# Fitting an antibody to a helix-turn-helix protein

A tryptophan, with its broad aromatic ring, marks our site on a helix-turn-helix protein from Rhodospirillales. The surface runs across neighboring helices and into an acidic tail, and the binder is an antibody Fv. All structures and outcomes here are computed, and none has been measured.

Target sequence: MAYKKKPNPQPIQAAEPISRLLTPEEAGQLMGVAAQTLAHWRNRGCGPRYLTLTARCIRYDEAVLRAWLDSRIRASTAENEE

Starting design: VH: QVQLVQSGAEVKKPGSSVKVSCKASGGTSGIPIWSWVRQAPGQGLEWMGWIIPTLRKENYAQKFQGRVIITADESSNTAYMELNSLKSEDTAVYYCAKTNYQLFMDDGKVKVRQTLIWGQGTMVTVSS VL: DIVLTQTPLSLPVSLGDQASISCRSSQSLLDSNGNNNLHWYLQKPGQSPKLLIYKASNRASGVPDRFSGSGSGTDFTLKISRVEAEDLGVYFCSQTDGSLRWTFGAGTKLELK

Predicted starting complex, target first:
Amino acid sequence: MAYKKKPNPQPIQAAEPISRLLTPEEAGQLMGVAAQTLAHWRNRGCGPRYLTLTARCIRYDEAVLRAWLDSRIRASTAENEE
Amino acid sequence: QVQLVQSGAEVKKPGSSVKVSCKASGGTSGIPIWSWVRQAPGQGLEWMGWIIPTLRKENYAQKFQGRVIITADESSNTAYMELNSLKSEDTAVYYCAKTNYQLFMDDGKVKVRQTLIWGQGTMVTVSS
Amino acid sequence: DIVLTQTPLSLPVSLGDQASISCRSSQSLLDSNGNNNLHWYLQKPGQSPKLLIYKASNRASGVPDRFSGSGSGTDFTLKISRVEAEDLGVYFCSQTDGSLRWTFGAGTKLELK
């Protein structure tokens, strides 16, 4: 019985680190806003970038979301009002 | 309504460590940054570092790098500052401060509103 | 590292005087949004610092209008138009840089003559 050895697969080469995909509810909890607020921002063309996996499946890349939050904090110069 | 309450005064020997807690009482919203600032008797204010738990980031002043550890427990709304290898020069009042970043939309853009509160301070005395 | 230099370090006044405190930064505090990230605090004996002025010229909530801040870039001034007894204490300027690191000036003690 002859047995063919498959060649070793090449290492997977990723251009970006693998990141967790968050639901709108999970993203909202991380950001301190409601998932509905995120939906309003998507409809208005603002807020963090998101993925449309299907017509009804919205996801947020966790690494992109955290970087976006970081940029908002660093760009904001409004100090407390109280 | 929101207040920061720090743990009580401590007396420590040189070479030991101290861990000061800072608990926020009352409701808070937004993304917190917990900062620690100290003040030696009769001296000015000295920033030690901060933690942003939501972003899993810390930043320490160069003077304290390697000696200070700042942590936070989001479930109990409490931050901690641990200072190791204490010297007499570390005798000071240690303050926590909490900045809350609240996201809101204005003019089609998402902006951030900040609030800042200070704890009452914790006296740490380092003596032989 | 950003260094904030306050002058004077001690400011004796009579009640009702105008007071002026200077803060000079070793680097520009003007950010890309056009804001000067320079803040002023008052610390009374035995108390935590209290924010008076943020972003050079904005009064924090509850701060009387006799306090005003001005300046841009590297040179900033806090003015008190008529000093009252509750204004006595130590004034600090502070900055928050692009990495959110804080720096404080050495302080200016406002005290009665």
């Amino acid at each position: 019985m002859a047995y063919k050895k498959k060649p070793n697969p090449q290492p997977i080469q990723a251009a970006e680190p693998i990141s967790r995909l968050l639901t709108p509810e999970e993203a909202g909890q991380l950001m301190g806003v409601a998932a509905q607020t995120l939906a309003h921002w998507r409809n208005r063309g603002c807020g963090p970038r998101y993925l449309t996996l299907t017509a009804r499946c919205i996801r947020y890349d966790e690494a992109v979301l955290r970087a976006w939050l970081d940029s908002r904090i660093r760009a904001s110069t409004a100090e407390n009002e109280e | 309504q929101v207040q920061l309450v720090q743990s009580g005064a401590e007396v420590k020997k040189p070479g030991s460590s101290v861990k000061v807690s800072c608990k926020a009482s009352g409701g808070t919203s937004g993304i917190p940054i917990w900062s620690w600032v100290r003040q030696a008797p009769g001296q000015g204010l000295e920033w030690m570092g901060w933690i942003i738990p939501t972003l899993r980031k810390e930043n320490y002043a160069q003077k304290f790098q390697g000696r200070v550890i700042i942590t936070a427990d989001e479930s109990s709304n409490t931050a901690y500052m641990e200072l190791n290898s204490l010297k007499s020069e570390d005798t000071a009042v240690y303050y926590c401060a909490k900045t809350n970043y609240q996201l809101f939309m204005d003019d089609g853009k998402v902006k951030v509103r900040q609030t800042l509160i200070w704890g009452q301070g914790t006296m740490v005395t380092v003596s032989s | 590292d950003i260094v904030l230099t306050q002058t004077p370090l001690s400011l004796p006044v009579s009640l009702g005087d105008q007071a002026s405190i200077s803060c000079r930064s070793s680097q520009s505090l003007l950010d890309s949004n056009g804001n000067n990230n320079l803040h002023w605090y008052l610390q009374k004996p035995g108390q935590s610092p209290k924010l008076l002025i943020y972003k050079a010229s904005n009064r924090a909530s509850g701060v009387p209008d006799r306090f005003s801040g001005s300046g841009s870039g590297t040179d900033f001034t806090l003015k008190i138009s008529r000093v009252e007894a509750e204004d006595l204490g130590v004034y600090f300027c502070s900055q928050t840089d692009g990495s959110l690191r804080w720096t404080f000036g050495a302080g200016t003690k406002l005290e009665l003559k």

Numbering is sequential along each chain. Antibody residues carry VH or VL, and all others belong to the target. That tryptophan is Trp41, initially contacted by VH Met105 and VH Val110 of CDR-H3. Each candidate is built from the best design so far and compared with it.

## 1. VH Leu55Glu and VH Leu116Phe

VH Leu55 in CDR-H2 lies against Arg66, Leu69 and Asp70, while VH Leu116 in CDR-H3 grazes Asn80. What happens with an acid and an aromatic ring in their places?

The candidate comes out far behind in the prediction, with no reliable binding pose. Glutamate may be ill-suited beside nonpolar Leu69 and acidic Asp70, though neither change is tested alone.

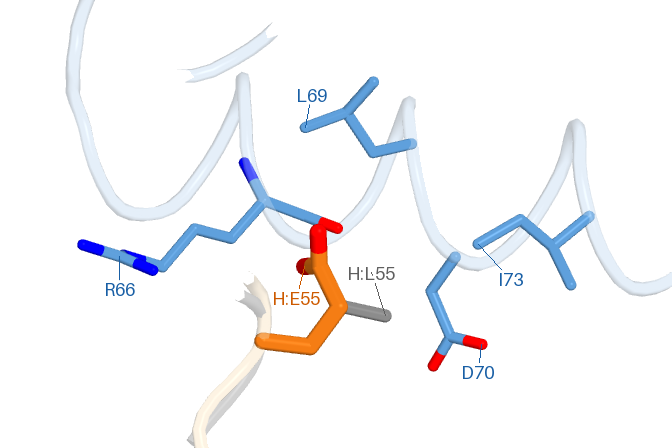
VH Leu55Glu is overlaid on the earlier pose near Arg66, Leu69 and Asp70, with the old side chain gray, the new orange and target residues blue. Only one of the repeated predictions is pictured each time, with dashes for its possible hydrogen bonds; the text follows the consensus of the predictions, so the two can differ.

## 2. VH Tyr101Phe and VH Leu116Met

In CDR-H3, VH Tyr101 rests on Ile73 and VH Leu116 brushes Asn80. Does it matter if one loses its hydroxyl and the other becomes methionine?

The prediction hardly moves. Phenylalanine keeps Ile73 and adds Ser76, methionine makes no lasting contact, and VL Lys55 loses Thr77 and Ala78. The hydroxyl appears dispensable.

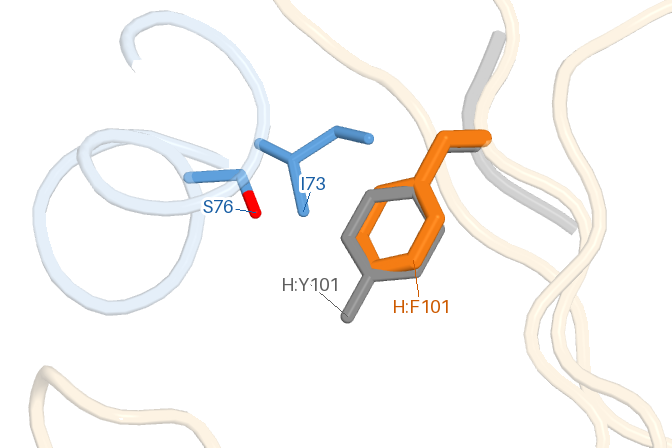
VH Tyr101Phe is shown with Ile73 and Ser76.

## 3. VH Gln114Arg and VL Thr96Ile

VH Gln114 in CDR-H3 contacts Ala78 and Glu79 and hydrogen-bonds to the Ala78 and Asn80 backbones. VL Thr96 in CDR-L3 has no steady contact. How will arginine and isoleucine fare?

The calculation favors them, and both are carried forward. Arginine gives up Ala78 but forms a salt bridge with Glu79, while VH Leu103 gains Trp41 and Trp68. Charge pairing with the tail is a plausible reason, although isoleucine, still away from the target, could help indirectly.

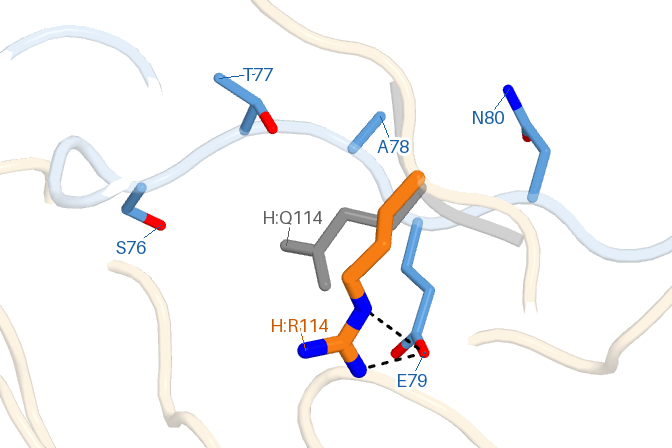
VH Gln114Arg appears with Ala78, Glu79 and Asn80.

## 4. VH Arg56Trp and VL His39Lys

VH Arg56 in CDR-H2 pairs with Glu62 but sits near the like-charged Arg66. VL His39 in CDR-L1 skims Glu79. What follows from removing one positive charge and adding another?

Predicted affinity is about the same. Tryptophan lies against Arg66, lysine pairs with Glu81, and VH Leu103 loses Val33. The new salt bridge may offset the lost one.

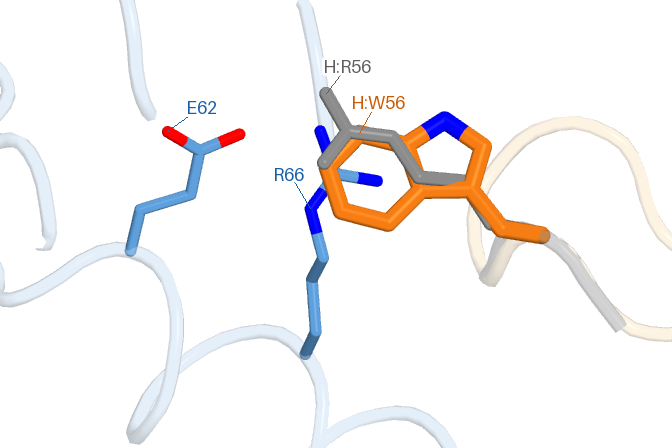
VH Arg56Trp is drawn beside Glu62 and Arg66.

## 5. VH Gly30Asp and VH Phe104Asp

VH Gly30 in CDR-H1 lightly touches Met31 and Gly32, as VH Phe104 in CDR-H3 does Trp41. Can these marginal positions take aspartate?

This is expected to be a much weaker binder. VH Asp30 has no steady contact and VH Asp104 only grazes Trp41. VH Ile31 loses Ile73, and VH Leu103 loses Val33 and Arg72, suggesting that the charges unsettle nearby nonpolar packing.

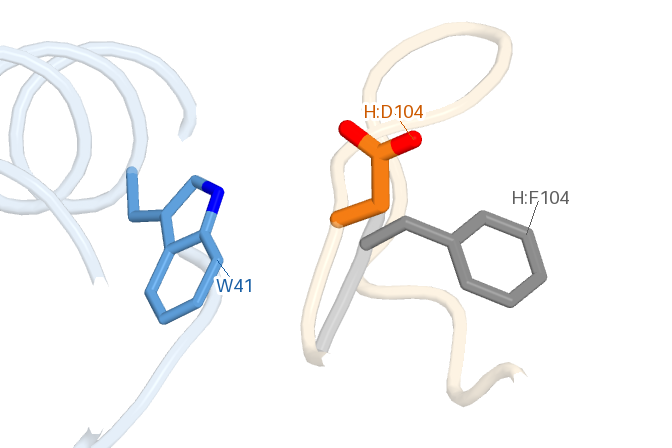
VH Phe104Asp is shown next to Trp41.

## 6. VL Asn37His and VL Ser61Asp

VL Asn37 in CDR-L1 makes no lasting contact, and VL Ser61 in CDR-L2 just reaches Glu81. What do histidine and aspartate bring?

The predicted effect is negative. Histidine meets Ser76, but aspartate has no steady partner and VH Leu103 loses Val33. Repulsion between aspartate and the acidic tail is one possible cause.

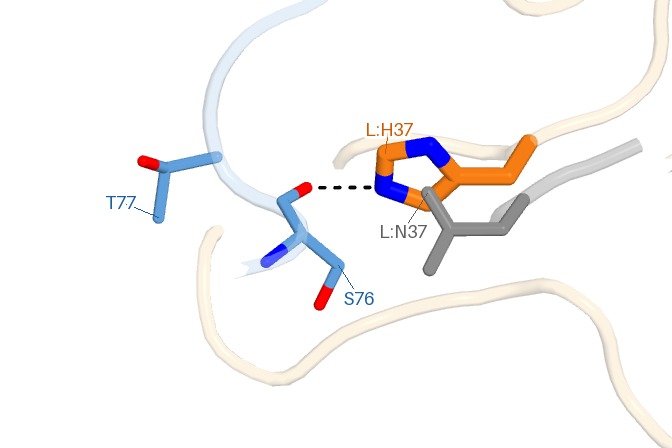
VL Asn37His appears with Ser76 and Thr77.

## 7. VL Asp31Glu and VL Tyr54Pro

VL Asp31 in CDR-L1 brushes Ser76. Framework residue VL Tyr54 lies against Glu79 and hydrogen-bonds to its backbone. How does a longer acid combine with a proline?

The calculation shows no clear preference. Glutamate reaches far enough to hydrogen-bond to Ser76, perhaps compensating for proline's loss of contact with the tail.

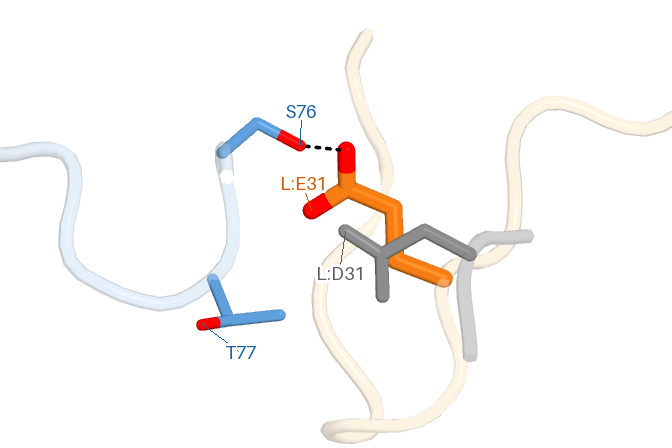
VL Asp31Glu is drawn with Ser76 and Thr77.

## 8. VH Thr54Glu and VH Gly108Trp

VH Thr54 in CDR-H2 rests on Leu30, and its backbone hydrogen-bonds to Arg66. VH Gly108 in CDR-H3 grazes Cys46. What do larger side chains do here?

They are strongly disfavored by the calculation. Glutamate keeps the backbone bond but loses Leu30. Tryptophan reaches Arg44, while VH Leu103 loses Trp68 and Arg72. Either a charge beside Leu30 or added bulk in CDR-H3 could be responsible.

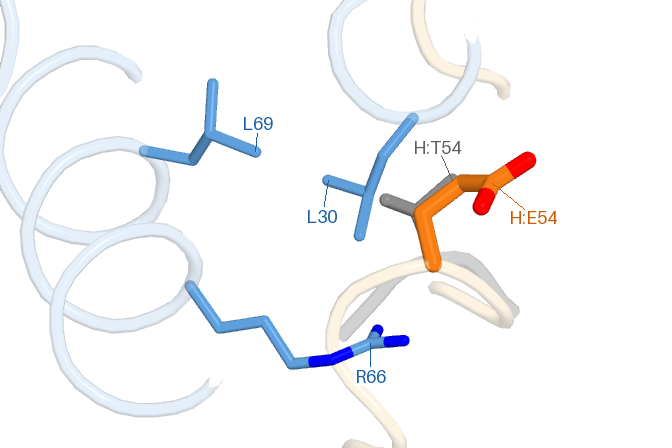
VH Thr54Glu is shown among Leu30, Arg66 and Leu69.

## 9. VH Gly30Tyr and VH Arg56Pro

VH Gly30 skims Met31 and Gly32, and VH Arg56 pairs with Glu62. How will tyrosine and proline do in these loops?

The pair falls far behind in the prediction, and no dependable pose emerges. Losing Glu62 was tolerated in candidate 4, so backbone strain from adding proline or removing glycine seems a likelier cause.

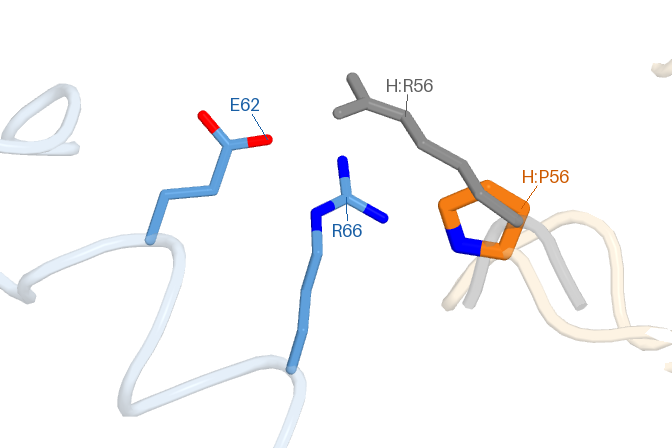
VH Arg56Pro appears with Glu62 and Arg66.

## 10. VH Thr54Asp and VH Tyr101Phe

VH Thr54 touches Leu30 and bonds to Arg66, while VH Tyr101 touches Ile73. What about a short acid alongside phenylalanine?

This is expected to reduce affinity sharply. The Arg66 bond and Ile73 contact survive, VH Ile31 gains Met31, and VH Leu103 gains Leu69, but aspartate loses Leu30. Since phenylalanine was tolerated in candidate 2, suspicion falls on the acid, which lacks threonine's methyl group.

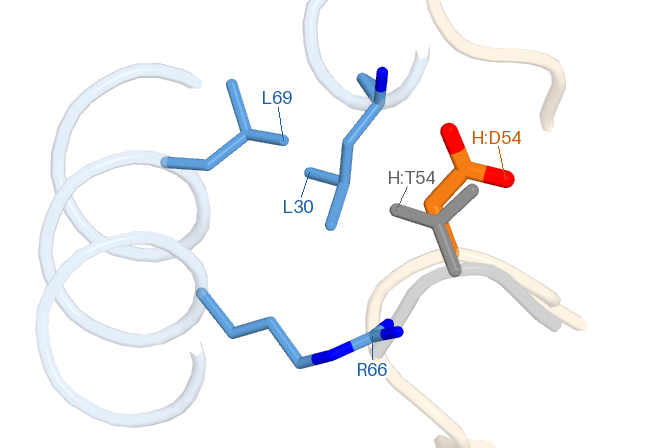
VH Thr54Asp is drawn among Leu30, Arg66 and Leu69.

## 11. VH Pro53Gln and VH Leu103Ser

VH Pro53 in CDR-H2 brushes Arg66. VH Leu103 in CDR-H3 nestles among Met31, Val33, Trp41, Trp68 and Arg72. What if both become polar?

The predicted effect is strongly negative, leaving no credible pose. Serine is probably too small and polar for this greasy pocket, although losing proline could also alter CDR-H2.

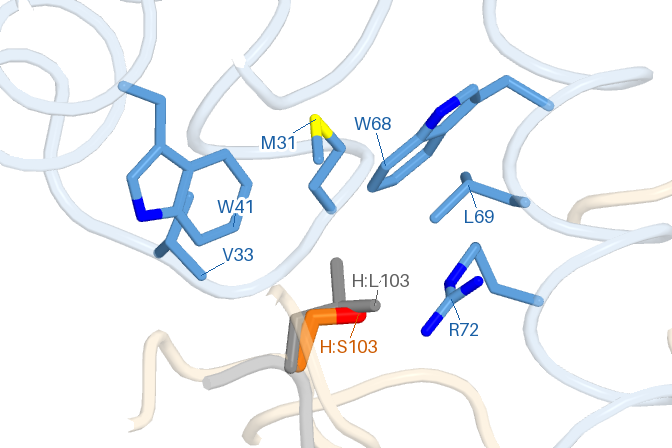
VH Leu103Ser is shown with Met31, Val33, Trp41, Trp68 and Arg72.

## 12. VH Leu103Phe and VL Tyr54Leu

VH Leu103 occupies that pocket, and VL Tyr54 holds Glu79. How does a ring at the first position and leucine at the second compare?

The candidate comes out behind in the prediction. Phenylalanine keeps both tryptophans and Arg72 but trades Met31 and Val33 for Leu69. VL Leu54 meets Asn80, and VH Arg114 no longer packs against Glu79. Since VL Tyr54 was replaceable in candidate 7, the ring's fit may be the problem.

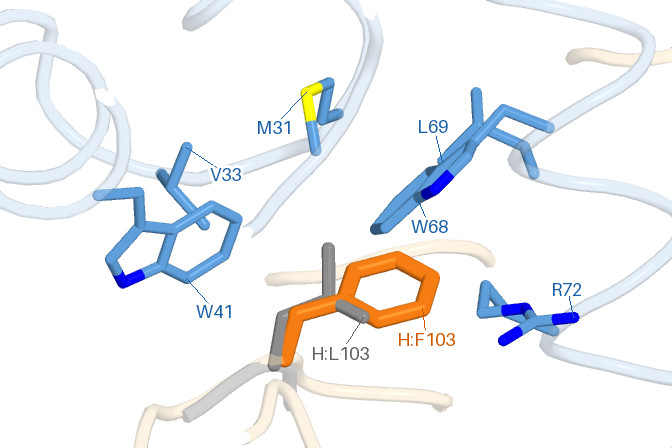
VH Leu103Phe appears among Met31, Val33, Trp41, Trp68, Leu69 and Arg72.

## 13. VH Leu103Ser and VL Asn35Ser

VH Leu103 sits between the methionine and tryptophans, whereas VL Asn35 in CDR-L1 merely grazes Ser76. What does serine do at both?

A much weaker binder is expected, with no trustworthy pose. Candidates 11 and 13 share VH Leu103Ser, which strengthens the inference that the pocket needs hydrophobic filling.

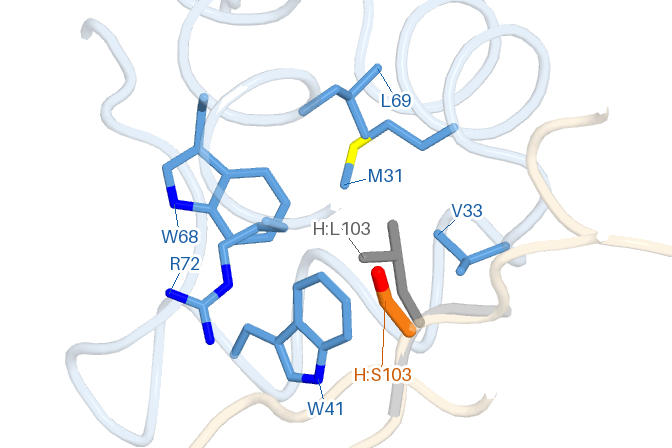
VH Leu103Ser is drawn with Met31, Val33, Trp41, Trp68 and Arg72.

## 14. VH Val112Phe and VL Lys55Ser

VH Val112 in CDR-H3 lies against Arg72 and bonds through its backbone to Thr77. VL Lys55 in CDR-L2 bonds to the Thr77 backbone and touches Ala78. What comes of enlarging one and shortening the other?

The calculation disfavors the pair. Phenylalanine adds Ile73 and Ser76, its backbone bond moves to Asn80, and serine bonds to the Ala78 backbone. VH Val110 gains a bond to Arg72 as VH Leu103 loses that residue. The ring may shift the loop, or the tail may miss lysine's charge.

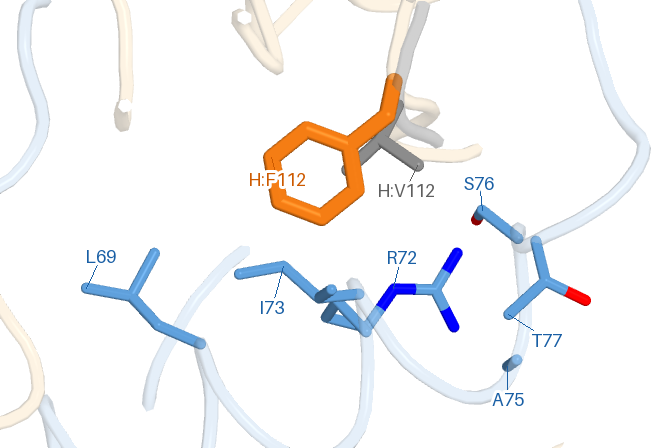
VH Val112Phe is shown with Arg72, Ile73, Ser76 and Thr77.

## 15. VH Tyr101His and VH Thr115Lys

In CDR-H3, VH Tyr101 rests on Ile73 and VH Thr115 skims Asn80. What should we expect from a smaller ring and an added positive charge?

They are expected to enhance affinity, and both are kept. Histidine retains Ile73, lysine just reaches Glu82, and VH Arg114 now touches Ser76 and hydrogen-bonds to its backbone. Attraction to the acidic tail may help, but the credit cannot be divided.

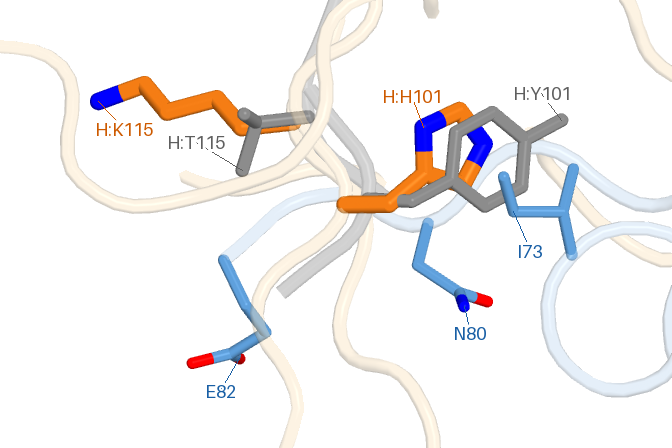
VH Tyr101His and VH Thr115Lys appear with Ile73, Asn80 and Glu82.

## 16. VH Arg113Lys and VH Arg114Leu

VH Arg113 in CDR-H3 has no steady contact at this stage, while VH Arg114 engages Ser76 and Asn80. How do lysine and leucine serve instead?

Predicted affinity drops. Lysine brushes Asn80, and leucine touches Ala78 and bonds backbone to backbone with Asn80. Leucine's side chain cannot make the Ser76 hydrogen bond and carries no charge, which probably explains the loss.

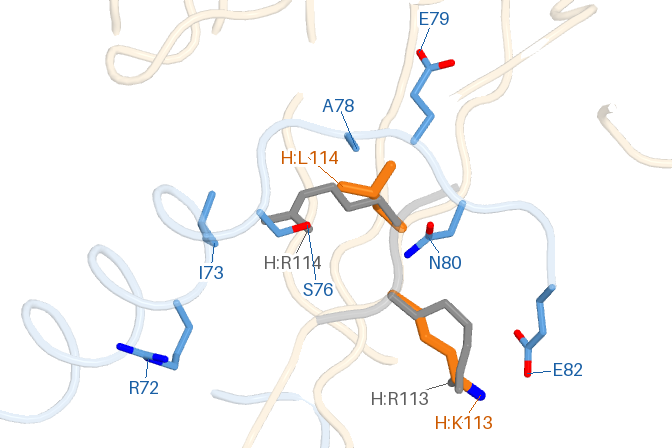
VH Arg114Leu and VH Arg113Lys are drawn with Ser76, Ala78, Glu79 and Asn80.

## 17. VL Ser61Lys and VL Ser99Gly

VL Ser61 now has no lasting contact, and VL Ser99 in CDR-L3 grazes Arg74. What do lysine and glycine contribute?

The prediction is essentially level. They only brush Glu82 and Arg74, respectively, although VL Leu100 gains contact with Arg74. Positive charge near the tail is apparently not always enough.

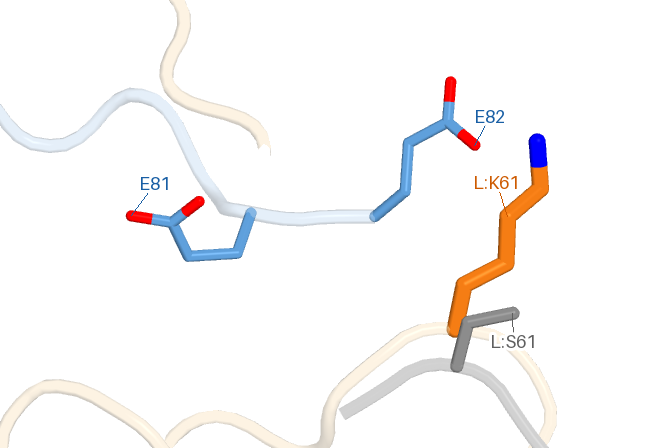
VL Ser61Lys is shown near Glu81 and Glu82.

## 18. VH Ile51Leu and VH Leu55Phe

In CDR-H2, VH Ile51 makes no steady contact and VH Leu55 lies against Arg66 and Asp70. What happens when both are swapped for other nonpolar residues?

The candidate is heavily disfavored by the calculation. VH Leu51 stays off the target. Phenylalanine keeps Asp70 but exchanges Arg66 for Leu69 and Ile73, and VH Arg56 loses its Glu62 salt bridge. That loss was tolerated before, so a broader displacement of the loop may be responsible.

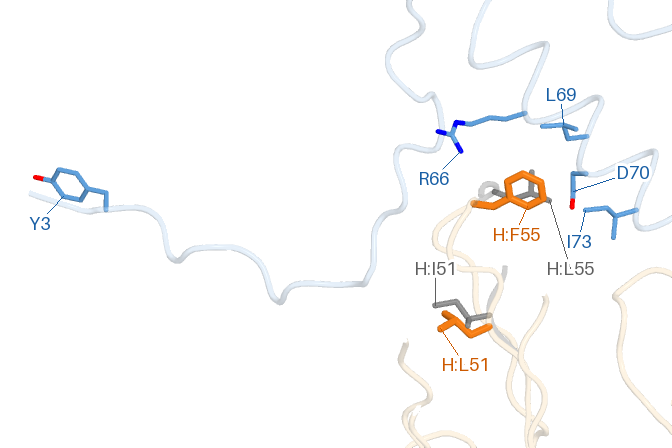
VH Leu55Phe and VH Ile51Leu appear with Arg66, Leu69, Asp70 and Ile73.

## What this target wants

Candidate 15 is the best overall, carrying VH Tyr101His, VH Gln114Arg, VH Thr115Lys and VL Thr96Ile. It comes out far ahead of the start in the prediction, with a moderately confident interface.

Final design: VH: QVQLVQSGAEVKKPGSSVKVSCKASGGTSGIPIWSWVRQAPGQGLEWMGWIIPTLRKENYAQKFQGRVIITADESSNTAYMELNSLKSEDTAVYYCAKTNHQLFMDDGKVKVRRKLIWGQGTMVTVSS VL: DIVLTQTPLSLPVSLGDQASISCRSSQSLLDSNGNNNLHWYLQKPGQSPKLLIYKASNRASGVPDRFSGSGSGTDFTLKISRVEAEDLGVYFCSQIDGSLRWTFGAGTKLELK

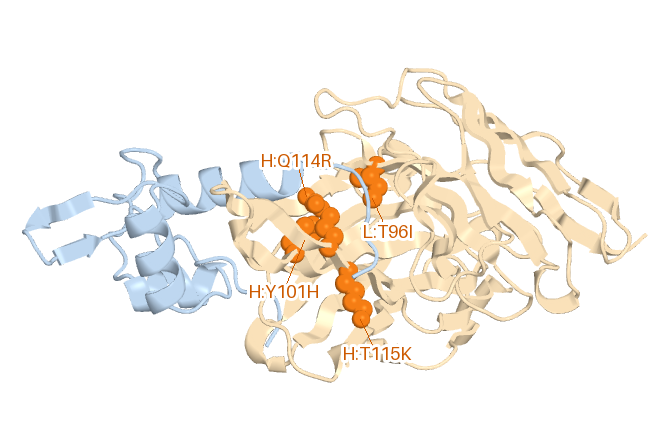
The whole final complex shows the target in pale blue, the binder in pale orange and the changed side chains as orange spheres.

Although changes always came in pairs, the predictions favor a hydrophobic center: leucine at VH 103 by Met31 and Arg72, VH Met105 and VH Val110 against Trp41, and compact VH Val112 on Arg72. Ile73 accepts tyrosine, phenylalanine or histidine at VH 101. In CDR-H2, the favored designs keep threonine at VH 54 against Leu30 and leucine at VH 55, with VH Arg56 and VH Lys57 pairing with Glu62 and Asp70. Toward the tail, they have positive side chains at VH 114 and VH 115, especially an arginine able to hydrogen-bond.

The predictions argue against acids at VH 54 or VH 55, serine at VH 103, and phenylalanine at VH 55, VH 103 or VH 112. They also counsel caution in replacing VH Gly30 or putting proline at VH 56.